Side-chain changes in a minibinder against an NHLP leader peptide family protein

The target is an NHLP leader peptide family natural product from Gammaproteobacteria, possibly a single domain of it.

Target sequence: MPLHENWQKMSSELHRVIAQAWLEPDFAEKLKKDPKTTITEFTNGDVFFAEGERVEVDATTFSWRIVQAQDNPLEAVTVIPVPPKPADVTTEELKQWAEEDNGEFSRRFKASCC

Starting minibinder sequence: SKELTMEEALRRTVITLLRLYSFLGVSEEETKEAAFYFLVAVLKESMSEEEAKEIAKKVVEEAVEEYRKFLEENQ

The two are predicted to dock like this:
């Protein structure tokens, strides 16, 4: 699979994950505790992670980033941004975006890399 | 619990970089180069630059092979 096609698919699925986290507090909590499993299950395996990959969620940022693990400086951790829910987003918009990313998320909000 | 060997930890890091940079649209070749220099910088803390480069090259090659196999098995 070409890298640019993989990037677009993963970006779209991440937007759905963020919208679902804003919509459902139980999902947000699962995502924080076990992001790899939660994302893989929510996306029906369309987004998957290599065994041993470390992924964490950070609610204080709008940017993807890679950081060194605190317990092992030789390991990297992918940090997924899940910022606070914007006040002007309706429940109906969140349901729509969680079901299908149609470009409105990107146009309205920018959860981007570094 | 079991501790990772140095090479196991480094392979996981390279795989993490390959996956994230793929997500961001960065080419595999650019990612391999970035991973190589990152590993050299980390390894230079405990060994010579020449030894660090040898290990970094080996680890990047192994991680790319493992990552490609992983993608193939999960498509």
């Amino acid at each position: 699979m070409p890298l640019h096609e993989n990037w677009q698919k993963m970006s779209s699925e991440l937007h759905r994950v963020i919208a679902q986290a804003w919509l459902e507090p139980d999902f947000a909590e699962k995502l924080k505790k076990d992001p790899k499993t939660t994302i893989t299950e929510f996306t029906n395996g369309d987004v998957f992670f290599a065994e041993g990959e470390r992924v964490e969620v950070d609610a204080t940022t709008f940017s993807w980033r890679i950081v060194q693990a605190q317990d092992n400086p030789l390991e990297a951790v992918t940090v997924i941004p899940v910022p606070p829910k914007p006040a002007d987003v309706t429940t109906e918009e969140l349901k729509q975006w969680a079901e299908e990313d149609n470009g409105e998320f990107s146009r309205r909000f920018k959860a981007s890399c570094c | 619990s079991k501790e990772l060997t140095m090479e196991e930890a480094l392979r996981r890091t390279v795989i993490t970089l390959l996956r994230l940079y793929s997500f961001l649209g960065v080419s595999e070749e650019e990612t391999k180069e970035a991973a190589f220099y990152f590993l050299v910088a980390v390894l230079k803390e405990s060994m010579s630059e020449e030894e660090a480069k040898e290990i970094a090259k080996k680890v990047v090659e192994e991680a790319v092979e493992e990552y490609r196999k992983f993608l193939e098995e999960n498509q």

All structures and effects described here come from computational prediction, and real binding may differ.

1. The binder mutations T13S, F23M, L24M and F70M together rank worse than the starting design. Originally, Thr13 hydrogen-bonds to the target backbone at Leu74 and Ala76, while Phe23 rests against the target's Met10, Ser11, Leu14 and Trp64. Binder Leu24 meets target Cys113, and binder Phe70 covers the target loop from Phe48 to Ala50. The variant cannot be placed reliably, so no single change can be blamed.

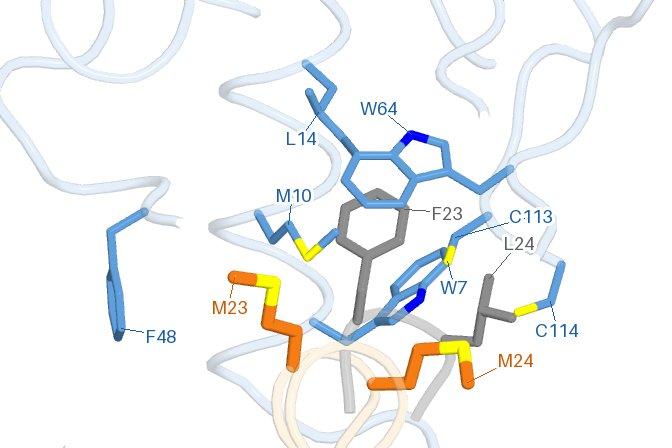
F23M and L24M near target Trp7, Met10, Leu14, Trp64 and Cys113, with old side chains gray, new ones orange and target residues blue. Throughout, dashed lines are the polar contacts of just the one model drawn; the text counts only contacts that most of the models share.

2. Combining L10F, R12Y, S22I and F23W is expected to reduce affinity. All lie in the binder's first helix, where Leu10 touches target Leu74, Ser22 touches target Leu3, and Arg12 forms a salt bridge with target Glu75. Tyrosine cannot supply that charge, and the other replacements add bulk at existing contacts. Either could matter, but the new binding arrangement is unresolved.

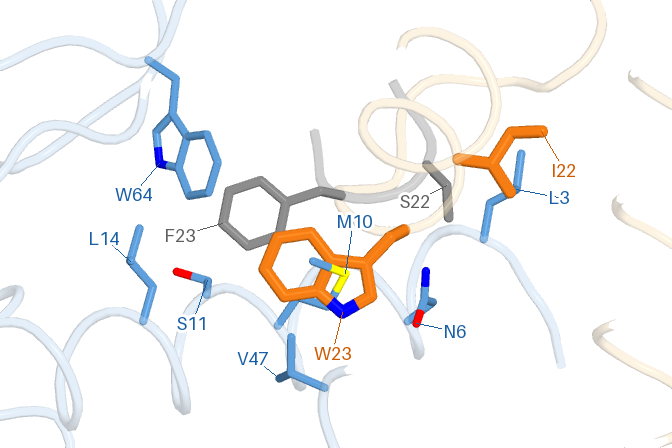
F23W and S22I, overlaid on the earlier pose, near target Leu3, Met10, Leu14 and Trp64.

3. F23R with N74E is predicted to destabilize the complex. Both introduce charge where the binder meets largely nonpolar surface: Phe23 at the target's Met10, Leu14 and Trp64, and Asn74, in the third helix, at target Phe48. The cost of shielding charges from water is a plausible cause, although no dependable structure shows where they end up.

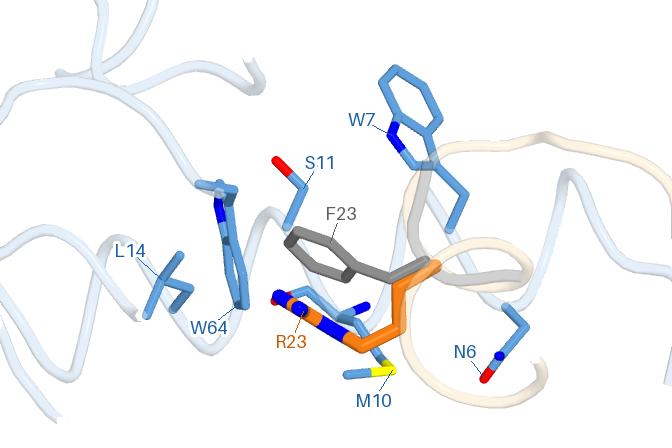
F23R, overlaid on the earlier pose, among target Met10, Ser11, Leu14 and Trp64.

4. On its own, A9T is expected to hurt. The binder's Ala9 sits against target Leu74, and threonine adds a branched, partly polar side chain that is less favorable in a helix. It may fit poorly in these surroundings, though its contacts remain uncertain.

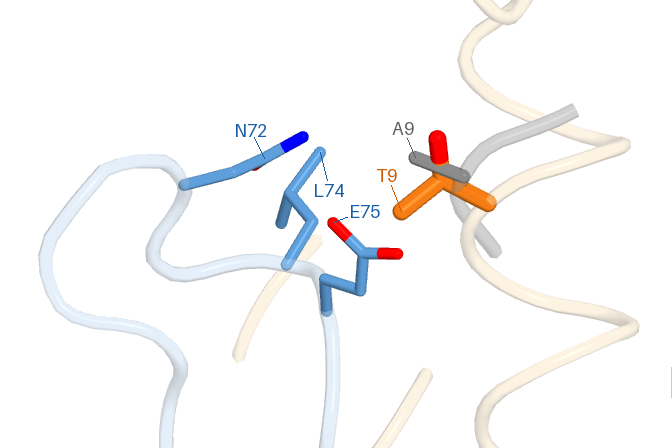
A9T beside target Asn72, Leu74 and Glu75.

5. The pair I15Y and S27I ranks worse. Binder Ile15 only grazes the target's Ala50 and Glu53, and Ser27, in the loop after the first helix, has no lasting contact. The larger side chains yield no well-defined complex, and the sparse original contacts do not explain why.

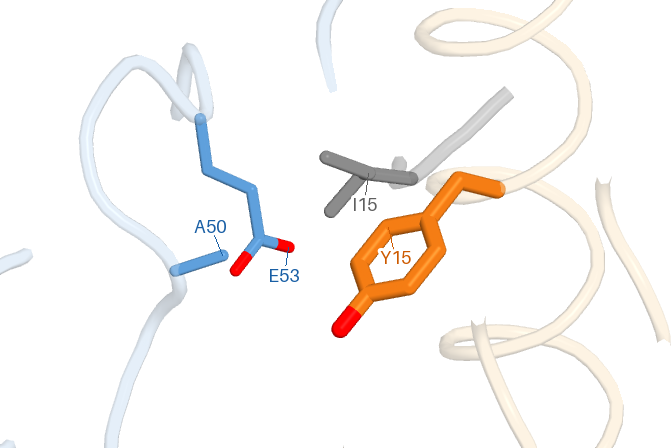
I15Y near target Ala50 and Glu53.

6. A smaller residue at the same binder position, I15V, is also expected to reduce affinity, and leaves the binder's placement in doubt. Valine is one carbon shorter than isoleucine, so the slight contact with target Ala50 and Glu53, or the packing of the helix itself, may matter more than it appears to.

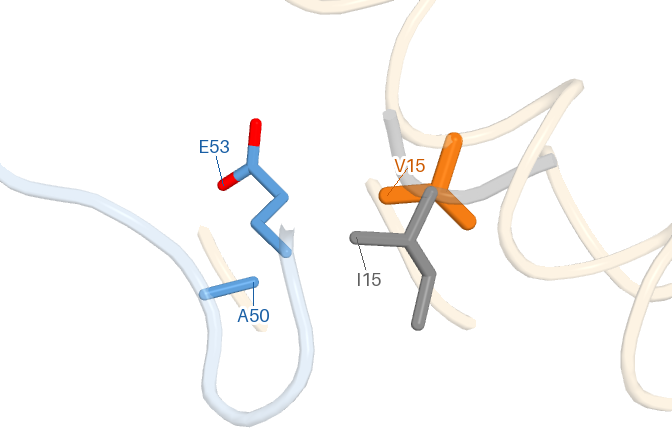
I15V near target Ala50 and Glu53.

7. E28L and F70M together are predicted to destabilize the complex. Glu28, in the binder's second helix, brushes target Leu3, whereas Phe70 lies on the target's Phe48, Phe49 and Ala50. A flexible methionine may cover this aromatic loop less well than a ring does. However, F70M is not isolated here or in round 1, and its packing is unresolved.

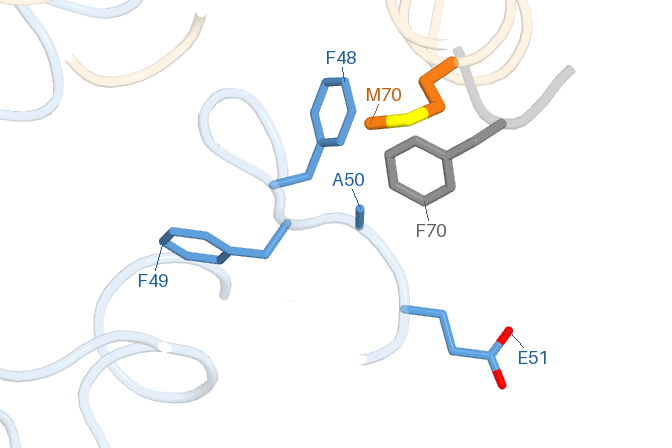
F70M against target Phe48, Phe49, Ala50 and Glu51.

8. The set T13S, L24M, Y37D and F38Y is expected to hurt. The first two alter the binder's contacts with target Leu74, Ala76 and Cys113. In its second helix, Tyr37 has no persistent partner on the target and Phe38 just reaches target Gln68. Making these two more polar might disturb the binder's own packing, but the model offers no trustworthy arrangement to test this.

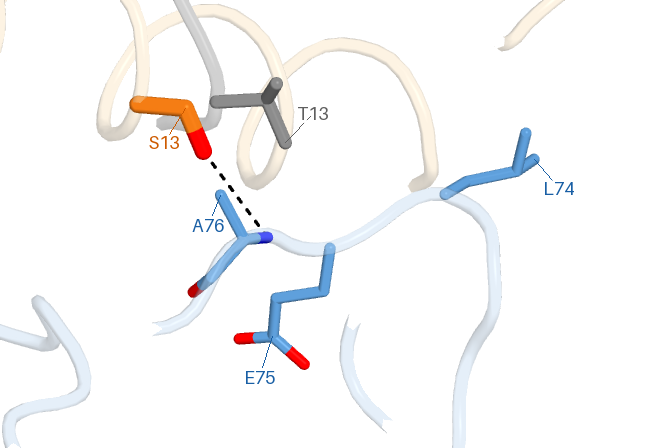
T13S beside target Leu74, Glu75 and Ala76.

9. With R19Q and E28D, the design ranks worse and has no settled position on the target. Binder Arg19 lies along target Met10 and Phe49, hydrogen-bonds to the backbone of Phe48, and forms a salt bridge with Glu53. Glutamine is shorter and neutral, which probably matters more than shortening binder Glu28 at its marginal contact with target Leu3.

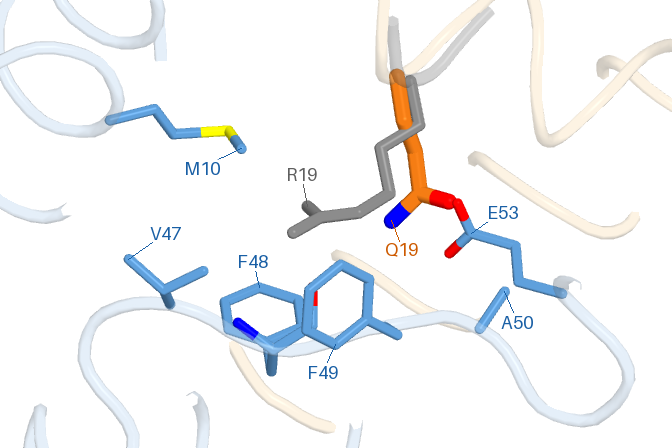
R19Q, overlaid on the earlier pose, near target Met10, Phe48, Phe49 and Glu53.

10. T13S alone is expected to reduce affinity. Serine keeps the hydroxyl group but lacks the methyl of binder Thr13, which may help it pack on target Ala76 and orient its hydrogen bonds to the target backbone. The variant's geometry is uncertain, but this mutation could have contributed to the results of rounds 1 and 8.

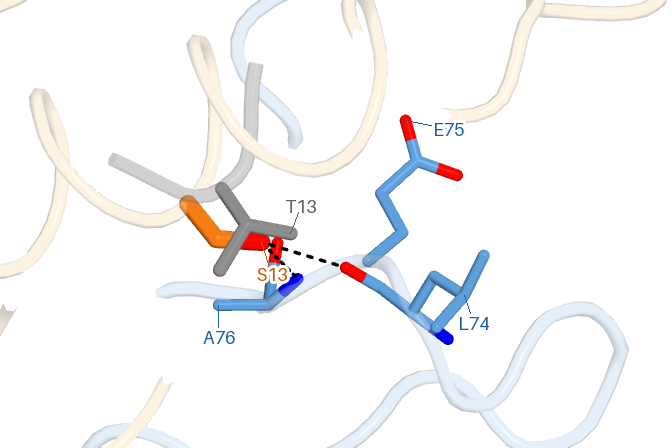
T13S next to target Leu74, Glu75 and Ala76.

11. E8K with L24M is predicted to destabilize the complex. One reverses the charge of a binder residue with no regular target contact, and the other puts a more flexible chain where Leu24 meets target Cys113. No reliable complex emerges to separate these effects. The starting sequence remains the best design so far.

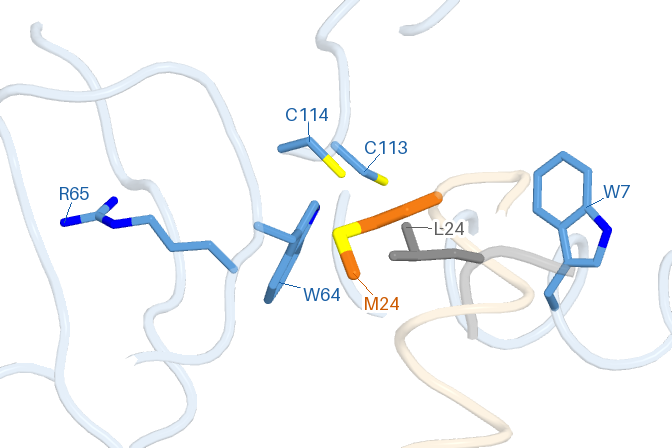
L24M near target Trp7, Trp64, Cys113 and Cys114.

12. L20F and F38W together are expected to enhance affinity. Binder Phe20 keeps the leucine's contacts with target Trp64 and Ile66 and adds Arg65. Where Phe38 only skimmed target Gln68, Trp38 lies against Ile66 and Val67. Larger rings from two binder helices thus converge on one target strand, probably covering it more fully. Their separate contributions are unknown, and both are carried forward.

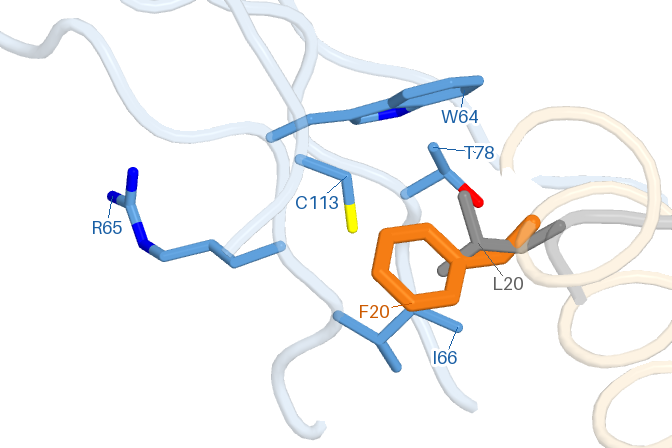
L20F against target Trp64, Arg65 and Ile66.

13. Added to this design, F23M ranks far better and is retained. Binder Phe23 had been touching target Met10, Val47 and Trp64; methionine keeps Met10 and Trp64 but loses Val47, so added contact does not explain the gain. A flexible nonpolar chain may settle more easily beside the new Phe20. The same mutation was part of the worse-ranked set in round 1, where other changes or the different background may have masked its value.

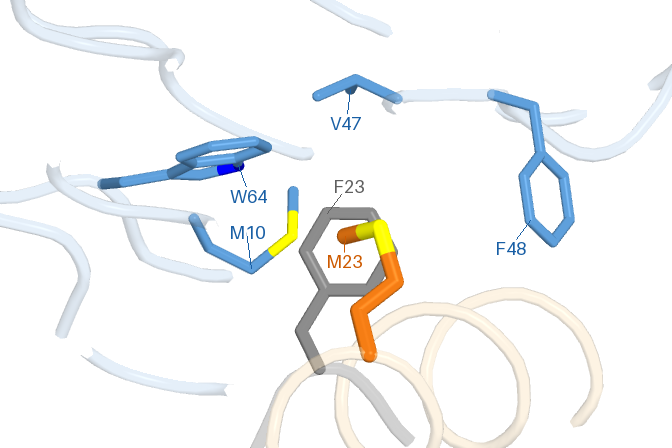
F23M near target Met10, Val47, Phe48 and Trp64, with the old binder overlaid on the new pose.

14. R19S, F20P, M23F and L24M are expected to reduce affinity sharply relative to the best design so far. Serine gives up the arginine's bonds to target Phe48 and Glu53, while proline removes the ring on target Trp64 and Ile66 and probably distorts the helix. M23F reverses the preceding gain, and L24M alters a residue now touching target Trp7, Cys113 and Cys114. The binder can no longer be positioned with confidence.

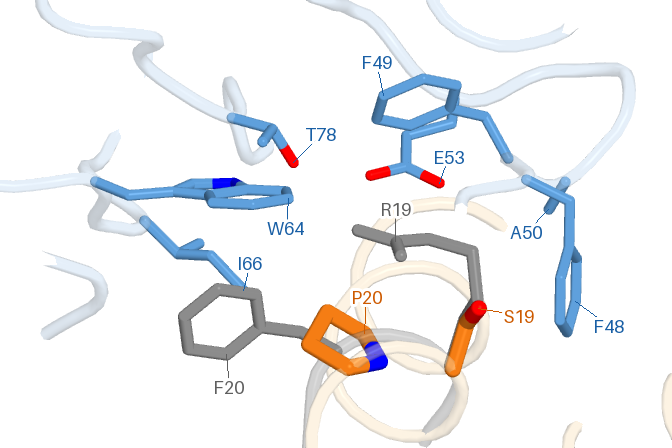
R19S and F20P, overlaid on the earlier pose, near target Phe48, Glu53, Trp64 and Ile66.

15. The combination T16N, M23N, V26W and W38I is predicted to destabilize the complex greatly. Polar asparagines replace binder Thr16, which touches target Glu53 and Ile66, and Met23, which touches target Met10 and Trp64. Isoleucine offers less surface than Trp38 to the target strand from Ile66 to Gln68, while Val26 has no stable target contact to lose. Reduced nonpolar packing is a likely cause, though the variant's structure is indeterminate.

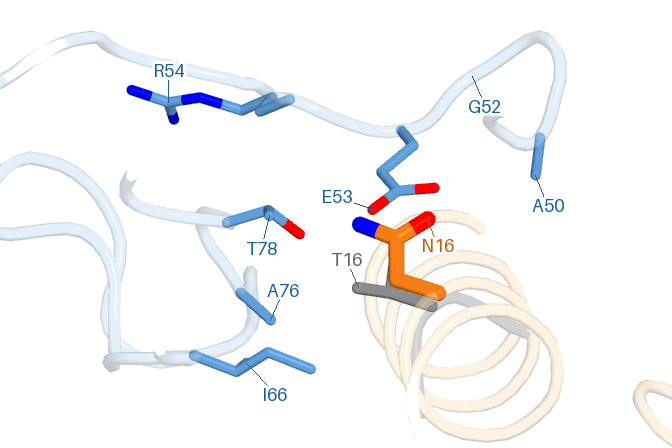
T16N, overlaid on the earlier pose, near target Glu53, Arg54, Ile66 and Ala76.

16. A9T, V26M, T31V and S46K, applied to the round 13 design, are expected to help and are kept. Binder position 9 shifts from target Leu74 to Glu75, and Lys46 reaches Leu74, which serine did not. Met26 lightly touches target Pro2, and Val31, like the threonine before it, has no steady contact. Elsewhere, binder Thr16 gains a hydrogen bond to the backbone of target Arg54 and packs against Ala76, while binder Thr13 gains contact with Glu75 but loses its bond to Ala76. Binder Met6 and Val42 leave target Leu74. Since A9T alone was unfavorable in round 4, the gain may depend on this rearrangement or on the accompanying mutations.

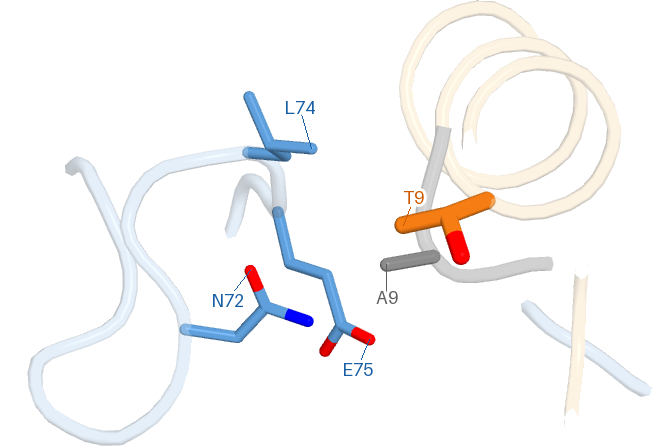
A9T near target Asn72, Leu74 and Glu75.

The best design overall is that of round 16, carrying A9T, L20F, F23M, V26M, T31V, F38W and S46K. It ranks far better than the start, and its interface is predicted with confidence.

Final sequence: SKELTMEETLRRTVITLLRFYSMLGMSEEEVKEAAFYWLVAVLKEKMSEEEAKEIAKKVVEEAVEEYRKFLEENQ

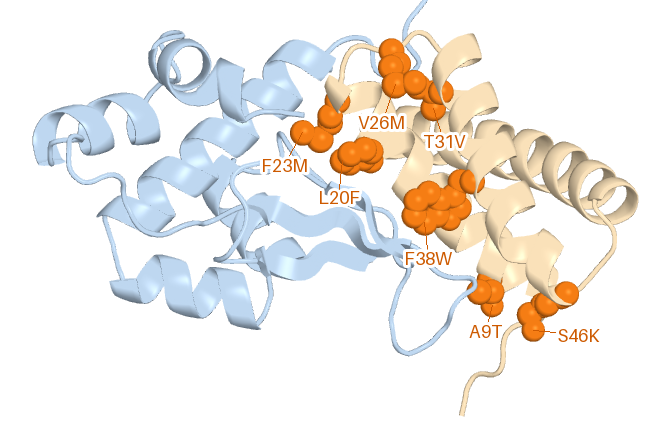
The final complex, with the target pale blue, the binder pale orange and side chains that differ from the start as orange spheres.

For this target, the predictions favor a first binder helix that combines nonpolar packing with a few well-placed polar groups. Large aromatics at binder positions 20 and 38, tested as a pair, cover the target from Trp64 to Gln68. Beside them, flexible methionine at 23 suits target Met10, Leu14 and Trp64, and is the only change shown to help by itself. Binder Thr13 and Thr16 hydrogen-bond to the target backbone at Leu74 and Arg54, and Arg19 supplies length and positive charge for the Phe48 backbone and Glu53. At the edges, binder Leu10 and Lys46 meet target Leu74, Phe70 and Leu71 meet target Phe48, and Glu28 and Tyr67 engage the target's N-terminus.

The predictions argue against trimming binder Thr13 or Ile15. Less directly, since these changes came in groups, they disfavor replacing Arg19 or Phe70, placing polar or charged residues at 23, and putting proline in the first helix. A mutation from an unfavorable variant can still merit another test once its surroundings have changed.